# An antibody Fv against a Bradyrhizobium DUF2635 protein

An aspartate in a short, highly charged loop of the target lay between the heavy and light chains of the starting antibody Fv, touching both. The target was a DUF2635 domain-containing protein from an unclassified Bradyrhizobium, possibly just one domain of it. All structures were computer models, and effects on binding were predicted by scoring their interfaces, not measured.

Target sequence: MKNVFVKPARDADGNPMLVRDPQTMTPLDPAGEWKPLSQFWSRRLRDADVIEAAASPATVIAPPASPAQPLG

Starting design: VH: EVKLQQSGAELVKPGASVKLSCTASGFSISSYYMHWVKQRPGQGLEWIGRIKPSNRDTKYDPKFQGKATITVDMYSNIAYLRLTSLTSEDTAVYYCGRGLGTRRGPLWGAGTTVTVSS VL: DIELTQSPSSVPVTLGESVSISCRSSTSLLDSFGDNLLYWFLQRPGQSPQLLIYYASDRASGVSDRFSGSGSGTDFTLRISRVEAGDFGVYYCLQIQDGIHTFGSGTKLEIK

Computed backbone of the complex, before any changes:
């Protein structure tokens, strides 16, 4: 599955919207996180709750979705 | 259909007050920030302020403190702009907008012209 | 208070040519979460302002890729490639800090 770097969209005051990852139950980091392009995250992108962004050098170093691991 | 319908043009005397209305159709204003923007003839856009209707929290550009008051009637789905102590500087078109500053962009009303003339 | 200064105040452009316009902020618009809360709008004659660019460089849905935004901090640029008749009007930058919005002074794009 393709991974994308996403961050919350901003509300009209400029505050990050609260978006929770349904698997971890934690809020999406306002600075962005790597997420799989699942139905959930695709819907958030379509509905304008999150945006696709360029990862910073620090966040690019360790993308959360690595290639398949041997024996899981 | 999602739209904002603004009240009609106003011709008013200096020193008077006026209350402009912005009626939402197709959505509830309780779910969105509502903004007001001023544009004088041949001039640029000036942000007046916004209201968060759920708690009626307001913010204004300092230039409009004491000049403008933004309110809502959530039952009727209307945002209001009240302008006081009118002068010729207040002659302008006033736009209401939903969600200015969001990535989807604002939904605008068509504007209300206020003319302050003696 | 934040000031947004746009330059030039007007620019005549021939159809098919490219143009860049500038927006300069008195304070940095890069926030603590890594976004520049800087937006570009086009107001065509007799129309309401249309969002073109959000967060300095991201195109709004349905906006032609002839429009591109760039910059960070205090200096921002909107580039319009292959100018078409529908591109004429006044361009405004907008910033948001602490819920307070500020429009730039405006740049009028007019046919040469």
């Amino acid at each position: 599955m393709k991974n994308v770097f996403v961050k919350p969209a901003r509300d009209a005051d400029g505050n990050p919207m609260l978006v929770r990852d349904p698997q971890t139950m934690t809020p999406l980091d306002p600075a962005g996180e790597w997420k799989p392009l699942s139905q959930f995250w695709s819907r958030r992108l379509r509905d304008a709750d999150v945006i696709e962004a360029a990862a910073s050098p620090a966040t690019v170093i360790a993308p959360p979705a690595s290639p398949a691991q041997p024996l899981g | 259909e999602v739209k904002l319908q603004q009240s009609g043009a106003e011709l008013v005397k200096p020193g008077a007050s006026v209350k402009l209305s912005c009626t939402a159709s197709g959505f509830s204003i309780s779910s969105y920030y509502m903004h007001w923007v001023k544009q004088r003839p041949g001039q640029g856009l000036e942000w007046i302020g916004r209201i968060k209707p759920s708690n009626r929290d307001t913010k204004y550009d300092p230039k409009f403190q004491g000049k403008a008051t933004i309110t809502v009637d959530m039952y009727s789905n209307i945002a209001y702009l009240r302008l006081t102590s009118l002068t010729s500087e207040d002659t302008a078109v006033y736009y209401c907008g939903r969600g200015l500053g969001t990535r989807r962009g604002p939904l605008w009303g068509a504007g209300t012209t206020v003319t302050v003339s003696s | 208070d934040i000031e947004l200064t746009q330059s030039p105040s007007s620019v005549p452009v021939t159809l098919g040519e490219s143009v860049s316009i500038s927006c300069r902020s008195s304070t940095s618009l890069l926030d603590s979460f890594g976004d520049n809360l800087l937006y570009w709008f086009l107001q065509r004659p007799g129309q309401s302002p249309q969002l073109l660019i959000y967060y300095a460089s991201d195109r709004a849905s349905g906006v032609s890729d002839r429009f591109s935004g760039s910059g960070s901090g205090t200096d921002f640029t909107l580039r319009i490639s292959r100018v078409e008749a529908g591109d004429f009007g006044v361009y405004y930058c907008l910033q948001i800090q602490d819920g307070i919005h500020t429009f730039g002074s405006g740049t009028k794009l007019e046919i040469k």

Numbering runs sequentially along each chain. Binder residues are marked heavy or light, and all others belong to the target. The aspartate was D13, in a loop spanning A9 to G14, and the site extended to a patch around A48 and I51. Each trial was made on, and compared with, the best design so far, called the template.

## The I51 patch and the base of CDR-H3

The first trial combined heavy G99->S in CDR-H3 with light D58->Y in CDR-L2, at positions with no steady target contact. The pair was predicted to be beneficial and became the template. Light Y58 packed against I51, and heavy S99 grazed A12. Nearby, heavy Y33 lost its hydrogen bond to D13, and heavy R103 switched its bond from the V50 backbone to that of L45. Covering a hydrophobic side chain with an aromatic ring plausibly helped, although neither replacement was tested alone.

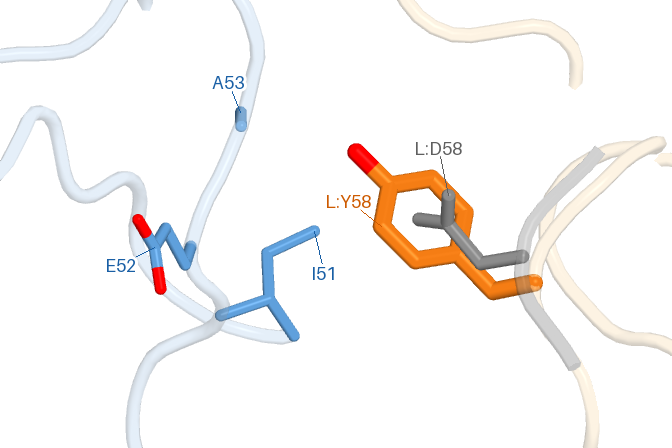
Light D58->Y beside target I51, E52 and A53, with the old side chain gray, the new one orange and target residues blue. Dashes in these pictures mark polar contacts in a single prediction; some don't hold up in repeat predictions, and the text doesn't count them.

Next came heavy G101->Y / light Y55->F. The glycine had brushed R10, D11 and A12, while the tyrosine packed on R10 and I51 and hydrogen-bonded to the R10 backbone. This variant was expected to reduce affinity. Light F55 kept the packing but lacked the hydroxyl for the bond, and heavy Y101 found no steady partner. Either the missing bond or the added bulk could have been responsible.

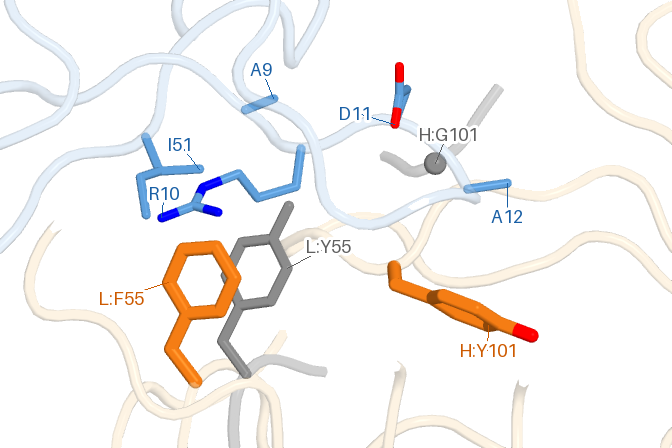
Light Y55->F / heavy G101->Y with target A9 to A12 and I51.

Heavy T102->P / light Y58->D changed a threonine that grazed R10 and reverted the tyrosine lying on I51. The predicted effect was strongly deleterious. The pose shifted: heavy P102 packed on A9, light D58 touched nothing steadily, and heavy R103 left A48. Uncovering I51 probably cost something, and proline may also have reshaped CDR-H3.

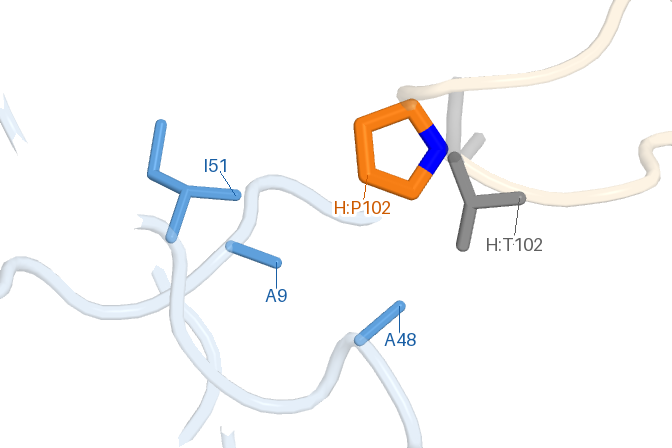
Heavy T102->P near target A9, A48 and I51, with the old binder laid onto the new pose.

In heavy S99->R / light G34->P, the original residues only skimmed A12 and K7, respectively. The combination was predicted to be neutral, and the template stayed. Heavy R99 still merely skimmed A12, while light P34 made a backbone hydrogen bond to K7 that brought no evident net gain.

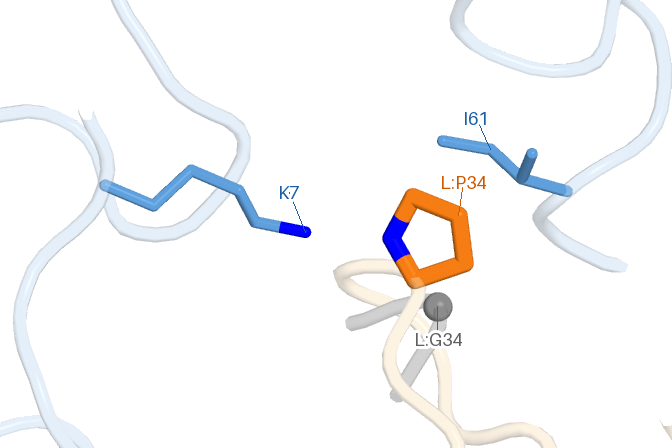
Light G34->P with target K7 and I61.

## The D13 turn and the surrounding loops

Heavy R50->K / light I96->H / light G99->R altered residues that held D13 by a salt bridge, packing and a backbone-to-backbone hydrogen bond, in that order. Affinity was expected to fall sharply. No reliable pose emerged, so new contacts could not be assigned. Although lysine preserved the charge, the larger light-chain side chains may have left too little room for the turn.

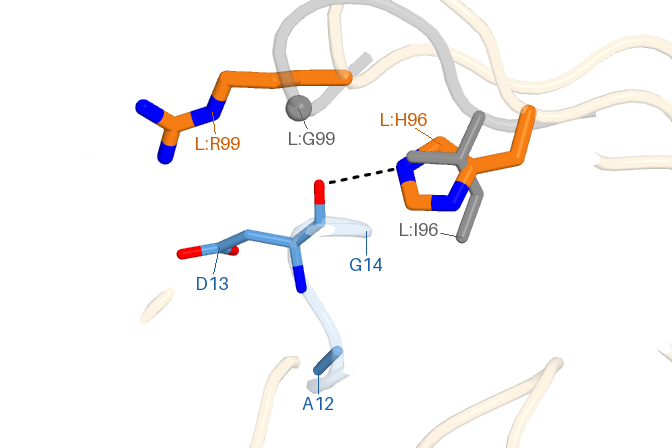
Light I96->H / light G99->R with target A12, D13 and G14.

Heavy G101->Y / light Y58->W enlarged both the glycine beside R10 to A12 and the ring on I51. This was predicted to be deleterious. Yet heavy Y101 now packed on D11 and A12, and light W58 reached E52 as well as I51. Heavy R103 lost its bond to L45, but the contacts did not clearly explain the result. Heavy G101->Y had now appeared in two unfavorable variants, hinting that this position needed glycine's small size or flexibility.

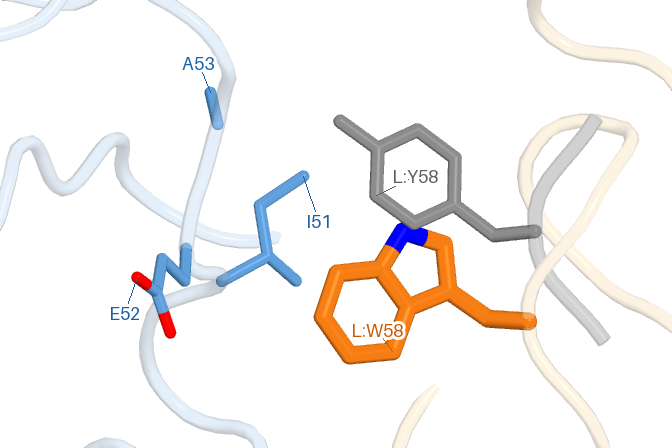
Light Y58->W with target I51, E52 and A53.

The next trial was heavy S28->T / heavy Y33->F / heavy S99->D. Heavy S28 had no steady contact, heavy Y33 packed along D11 to D13 and hydrogen-bonded to D11, and heavy S99 grazed A12. The set was expected to enhance affinity and was carried forward. Heavy F33 kept the packing without the bond, heavy D99 and heavy T102 packed on A12, and heavy T28 remained out of contact. Heavy R103 settled on I51 and moved its bond back to V50. A closer fit around A12 was a possible reason, though no single replacement could be credited.

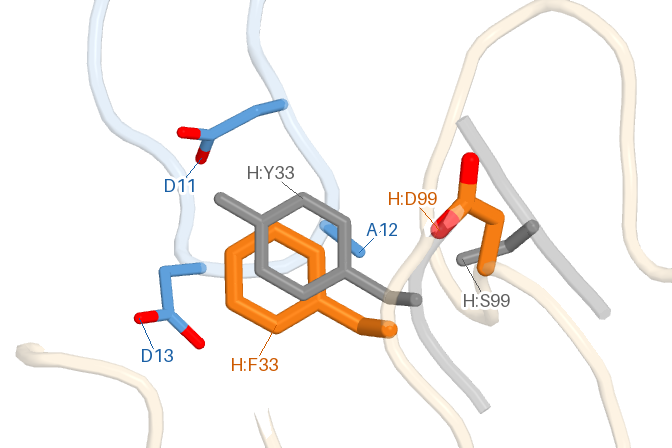
Heavy Y33->F / heavy S99->D with target D11, A12 and D13.

Heavy F33->K / light G99->Y / light H101->M replaced that ring, the glycine bonded to the D13 backbone, and a histidine bonded to the A12 backbone. The prediction was strongly deleterious, again with no dependable pose. Methionine could not reproduce histidine's hydrogen bond, and tyrosine may have obstructed the close approach of the two backbones.

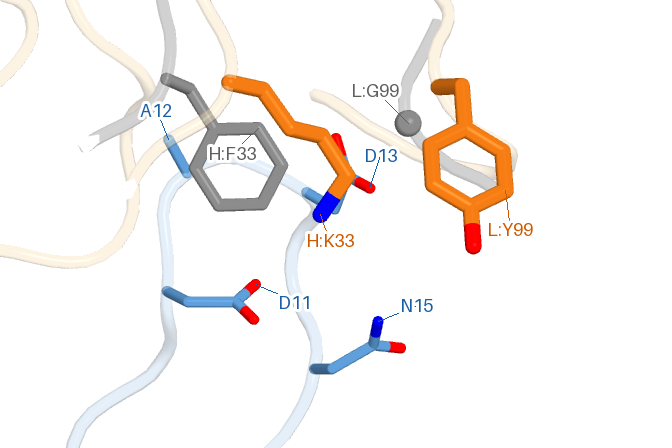
Heavy F33->K / light G99->Y with target D11 to D13 and N15, the variant laid onto the earlier design's pose.

## The tip of CDR-H3 and the R10 pocket

Heavy R103->P / heavy P106->E exchanged an arginine that packed on A48 and I51 and bonded to the V50 backbone, along with a proline that had no steady contact. The pair was predicted to be beneficial and became the new template. Heavy P103 retained only the A48 packing, heavy E106 stayed clear of the target, and heavy R104 left A48. The contacts did not account for the gain; proline may have stiffened the loop in a suitable shape.

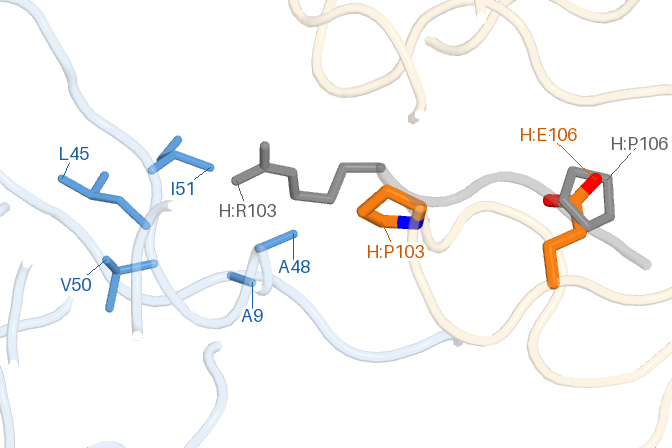
Heavy R103->P / heavy P106->E with target A9, L45, A48, V50 and I51.

Light D31->S / light Y55->I / light D98->E involved an aspartate salt-bridged to R10, the tyrosine on R10 and I51, and an aspartate grazing D13. These replacements were expected to reduce affinity. Light S31 and light E98 had no steady contacts, and light I55 only brushed K7, R10 and I51. Light L37 also stopped packing on R10, and heavy R104 lost a salt bridge to D49. Stripping R10 of charge pairing and aromatic cover was the likely cause.

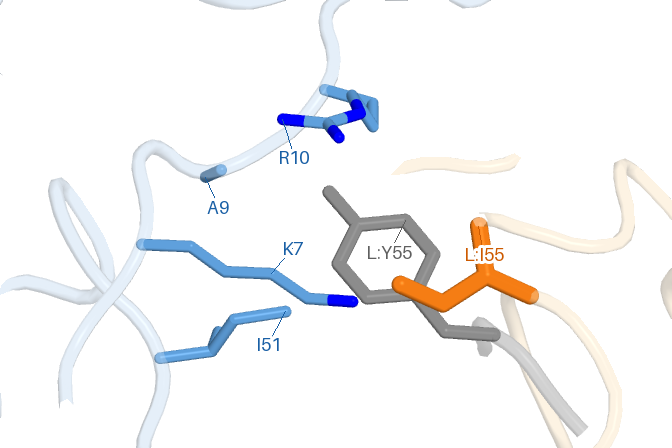
Light Y55->I with target K7, A9, R10 and I51.

Heavy F33->L / light G34->W changed the ring along D11 to D13 and the glycine skimming K7. The modelled effect was neutral, leaving the template in place. Heavy L33 kept A12 and D13 but not D11, and light W34 only grazed K7 and I61. Heavy position 33 apparently tolerated an aliphatic side chain, and light position 34 seemed to lie at a permissive rim.

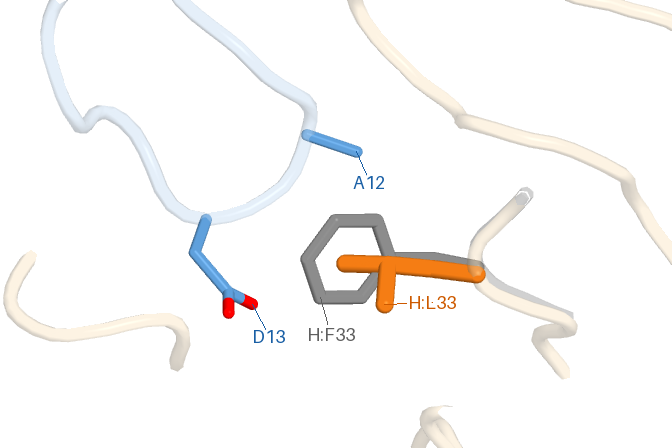
Heavy F33->L with target A12 and D13, the old binder laid onto the new pose.

In heavy R104->W / light L37->Y, the arginine had packed on D47 and paired with D49, while the leucine lay against R10 and G14. A large reduction in affinity was expected. Heavy W104 packed on A9, R10, D11, M17 and A48, and light Y37 hydrogen-bonded to R10. However, the D49 salt bridge was gone, as was the packing of light D35 on R10 and light F33 on P16. The bulky rings may have disturbed a pocket that already fitted.

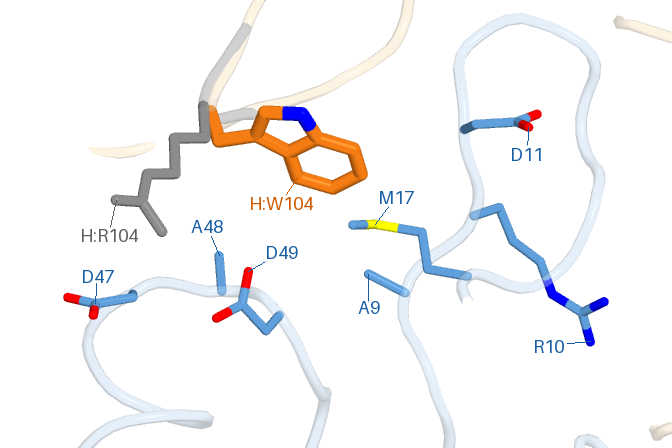
Heavy R104->W with target A9 to D11, M17 and D47 to D49.

## The light-chain rim and the D13 salt bridge

Light Y54->P / light D98->L changed a framework tyrosine that brushed A48 and I51 and the aspartate grazing D13. This was predicted to be neutral and was not kept. Light P54 made no steady contact, and light L98 still grazed D13, suggesting that both positions were peripheral.

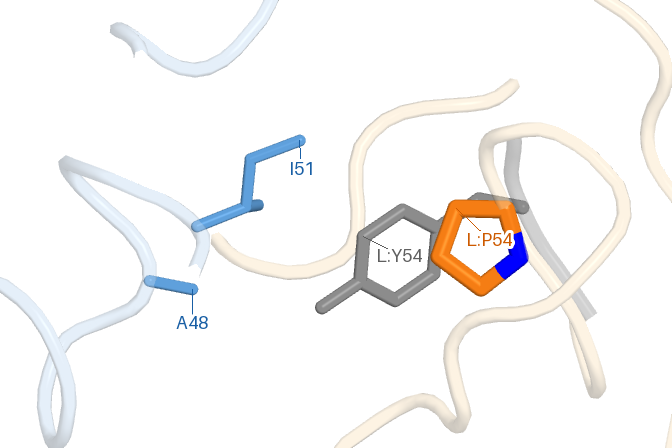
Light Y54->P with target A48 and I51.

Heavy F33->L / light F33->R / light L37->Y revisited the ring on D11 to D13 and the leucine on R10 and G14. It also replaced a ring that packed on P16 and P30 and whose backbone bonded to K7. The combination was predicted to be strongly deleterious. Heavy L33 again lost D11, and light Y37 added bonds to R10 and the G14 backbone. Light R33 kept the old contacts but placed a positive charge near R10. Since heavy L33 had been tolerated earlier, suspicion fell on this repulsion and on light Y37, shared with another poor variant.

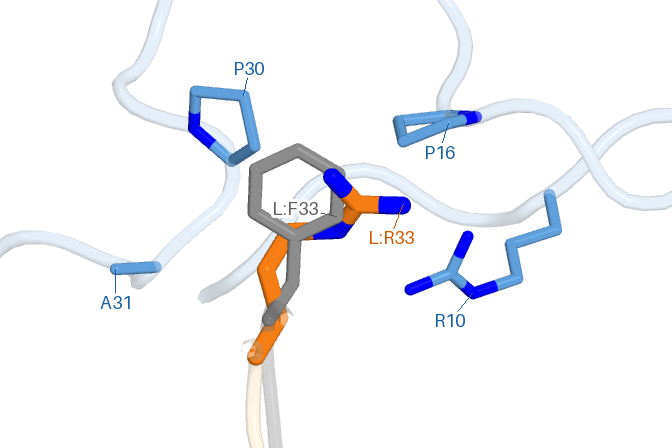
Light F33->R with target R10, P16, P30 and A31.

Heavy R50->I / light G99->S changed the salt-bridge partner and the backbone partner of D13. Affinity was expected to decline. Heavy I50 only brushed A12 and D13, light S99 hydrogen-bonded to D13 in place of the backbone pairing, and light I96 lost its packing. A neutral hydrogen bond probably could not make up for the missing charge.

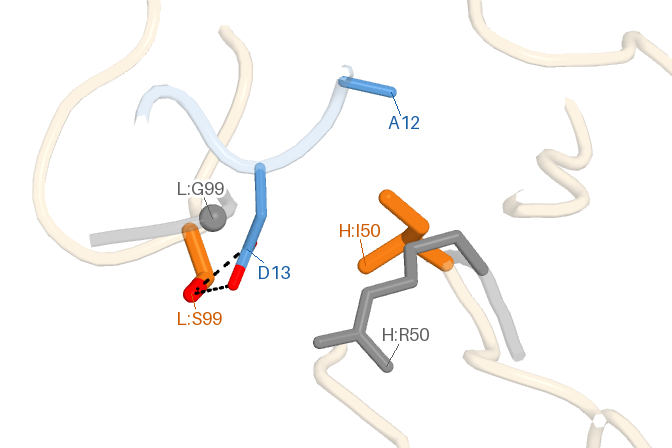
Heavy R50->I / light G99->S with target A12 and D13.

## The assembled interface

The best design was the template from the ninth trial, carrying heavy S28->T / Y33->F / G99->D / R103->P / P106->E and light D58->Y. Its interface was confidently modelled, and it was expected to have greatly enhanced affinity over the start.

Final design: VH: EVKLQQSGAELVKPGASVKLSCTASGFTISSYFMHWVKQRPGQGLEWIGRIKPSNRDTKYDPKFQGKATITVDMYSNIAYLRLTSLTSEDTAVYYCGRDLGTPRGELWGAGTTVTVSS VL: DIELTQSPSSVPVTLGESVSISCRSSTSLLDSFGDNLLYWFLQRPGQSPQLLIYYASYRASGVSDRFSGSGSGTDFTLRISRVEAGDFGVYYCLQIQDGIHTFGSGTKLEIK

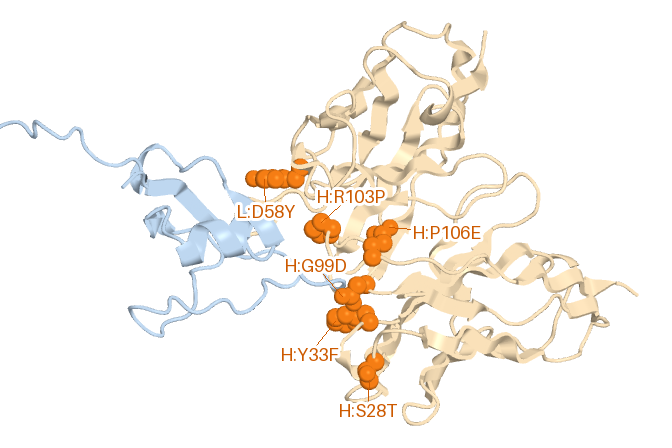
The final complex, with the target pale blue, the binder pale orange and side chains that differ from the start as orange spheres.

The predictions favored a close, charge-matched fit around the loop from R10 to D13, although every inference rested on grouped replacements. On the D13 side, this meant arginine at heavy 50, glycine at light 99, compact hydrophobic packing from light I96, and light H101 bonded to the A12 backbone. Heavy 33 suited a hydrophobic side chain and did not need a hydroxyl. R10 was best served by acidic light D31 and D35, leucine at light 37, and tyrosine at light 55.

Farther out, the models preferred tyrosine at light 58 over I51, phenylalanine at light 33 against P16 and P30, proline at heavy 103 beside A48, and arginine at heavy 104 opposite D49. Light 34, 54 and 98 appeared tolerant. The predictions argued against removing salt bridges, putting positive charge beside R10, and adding bulk at light 37, light 99 or heavy 101, even where it created new contacts.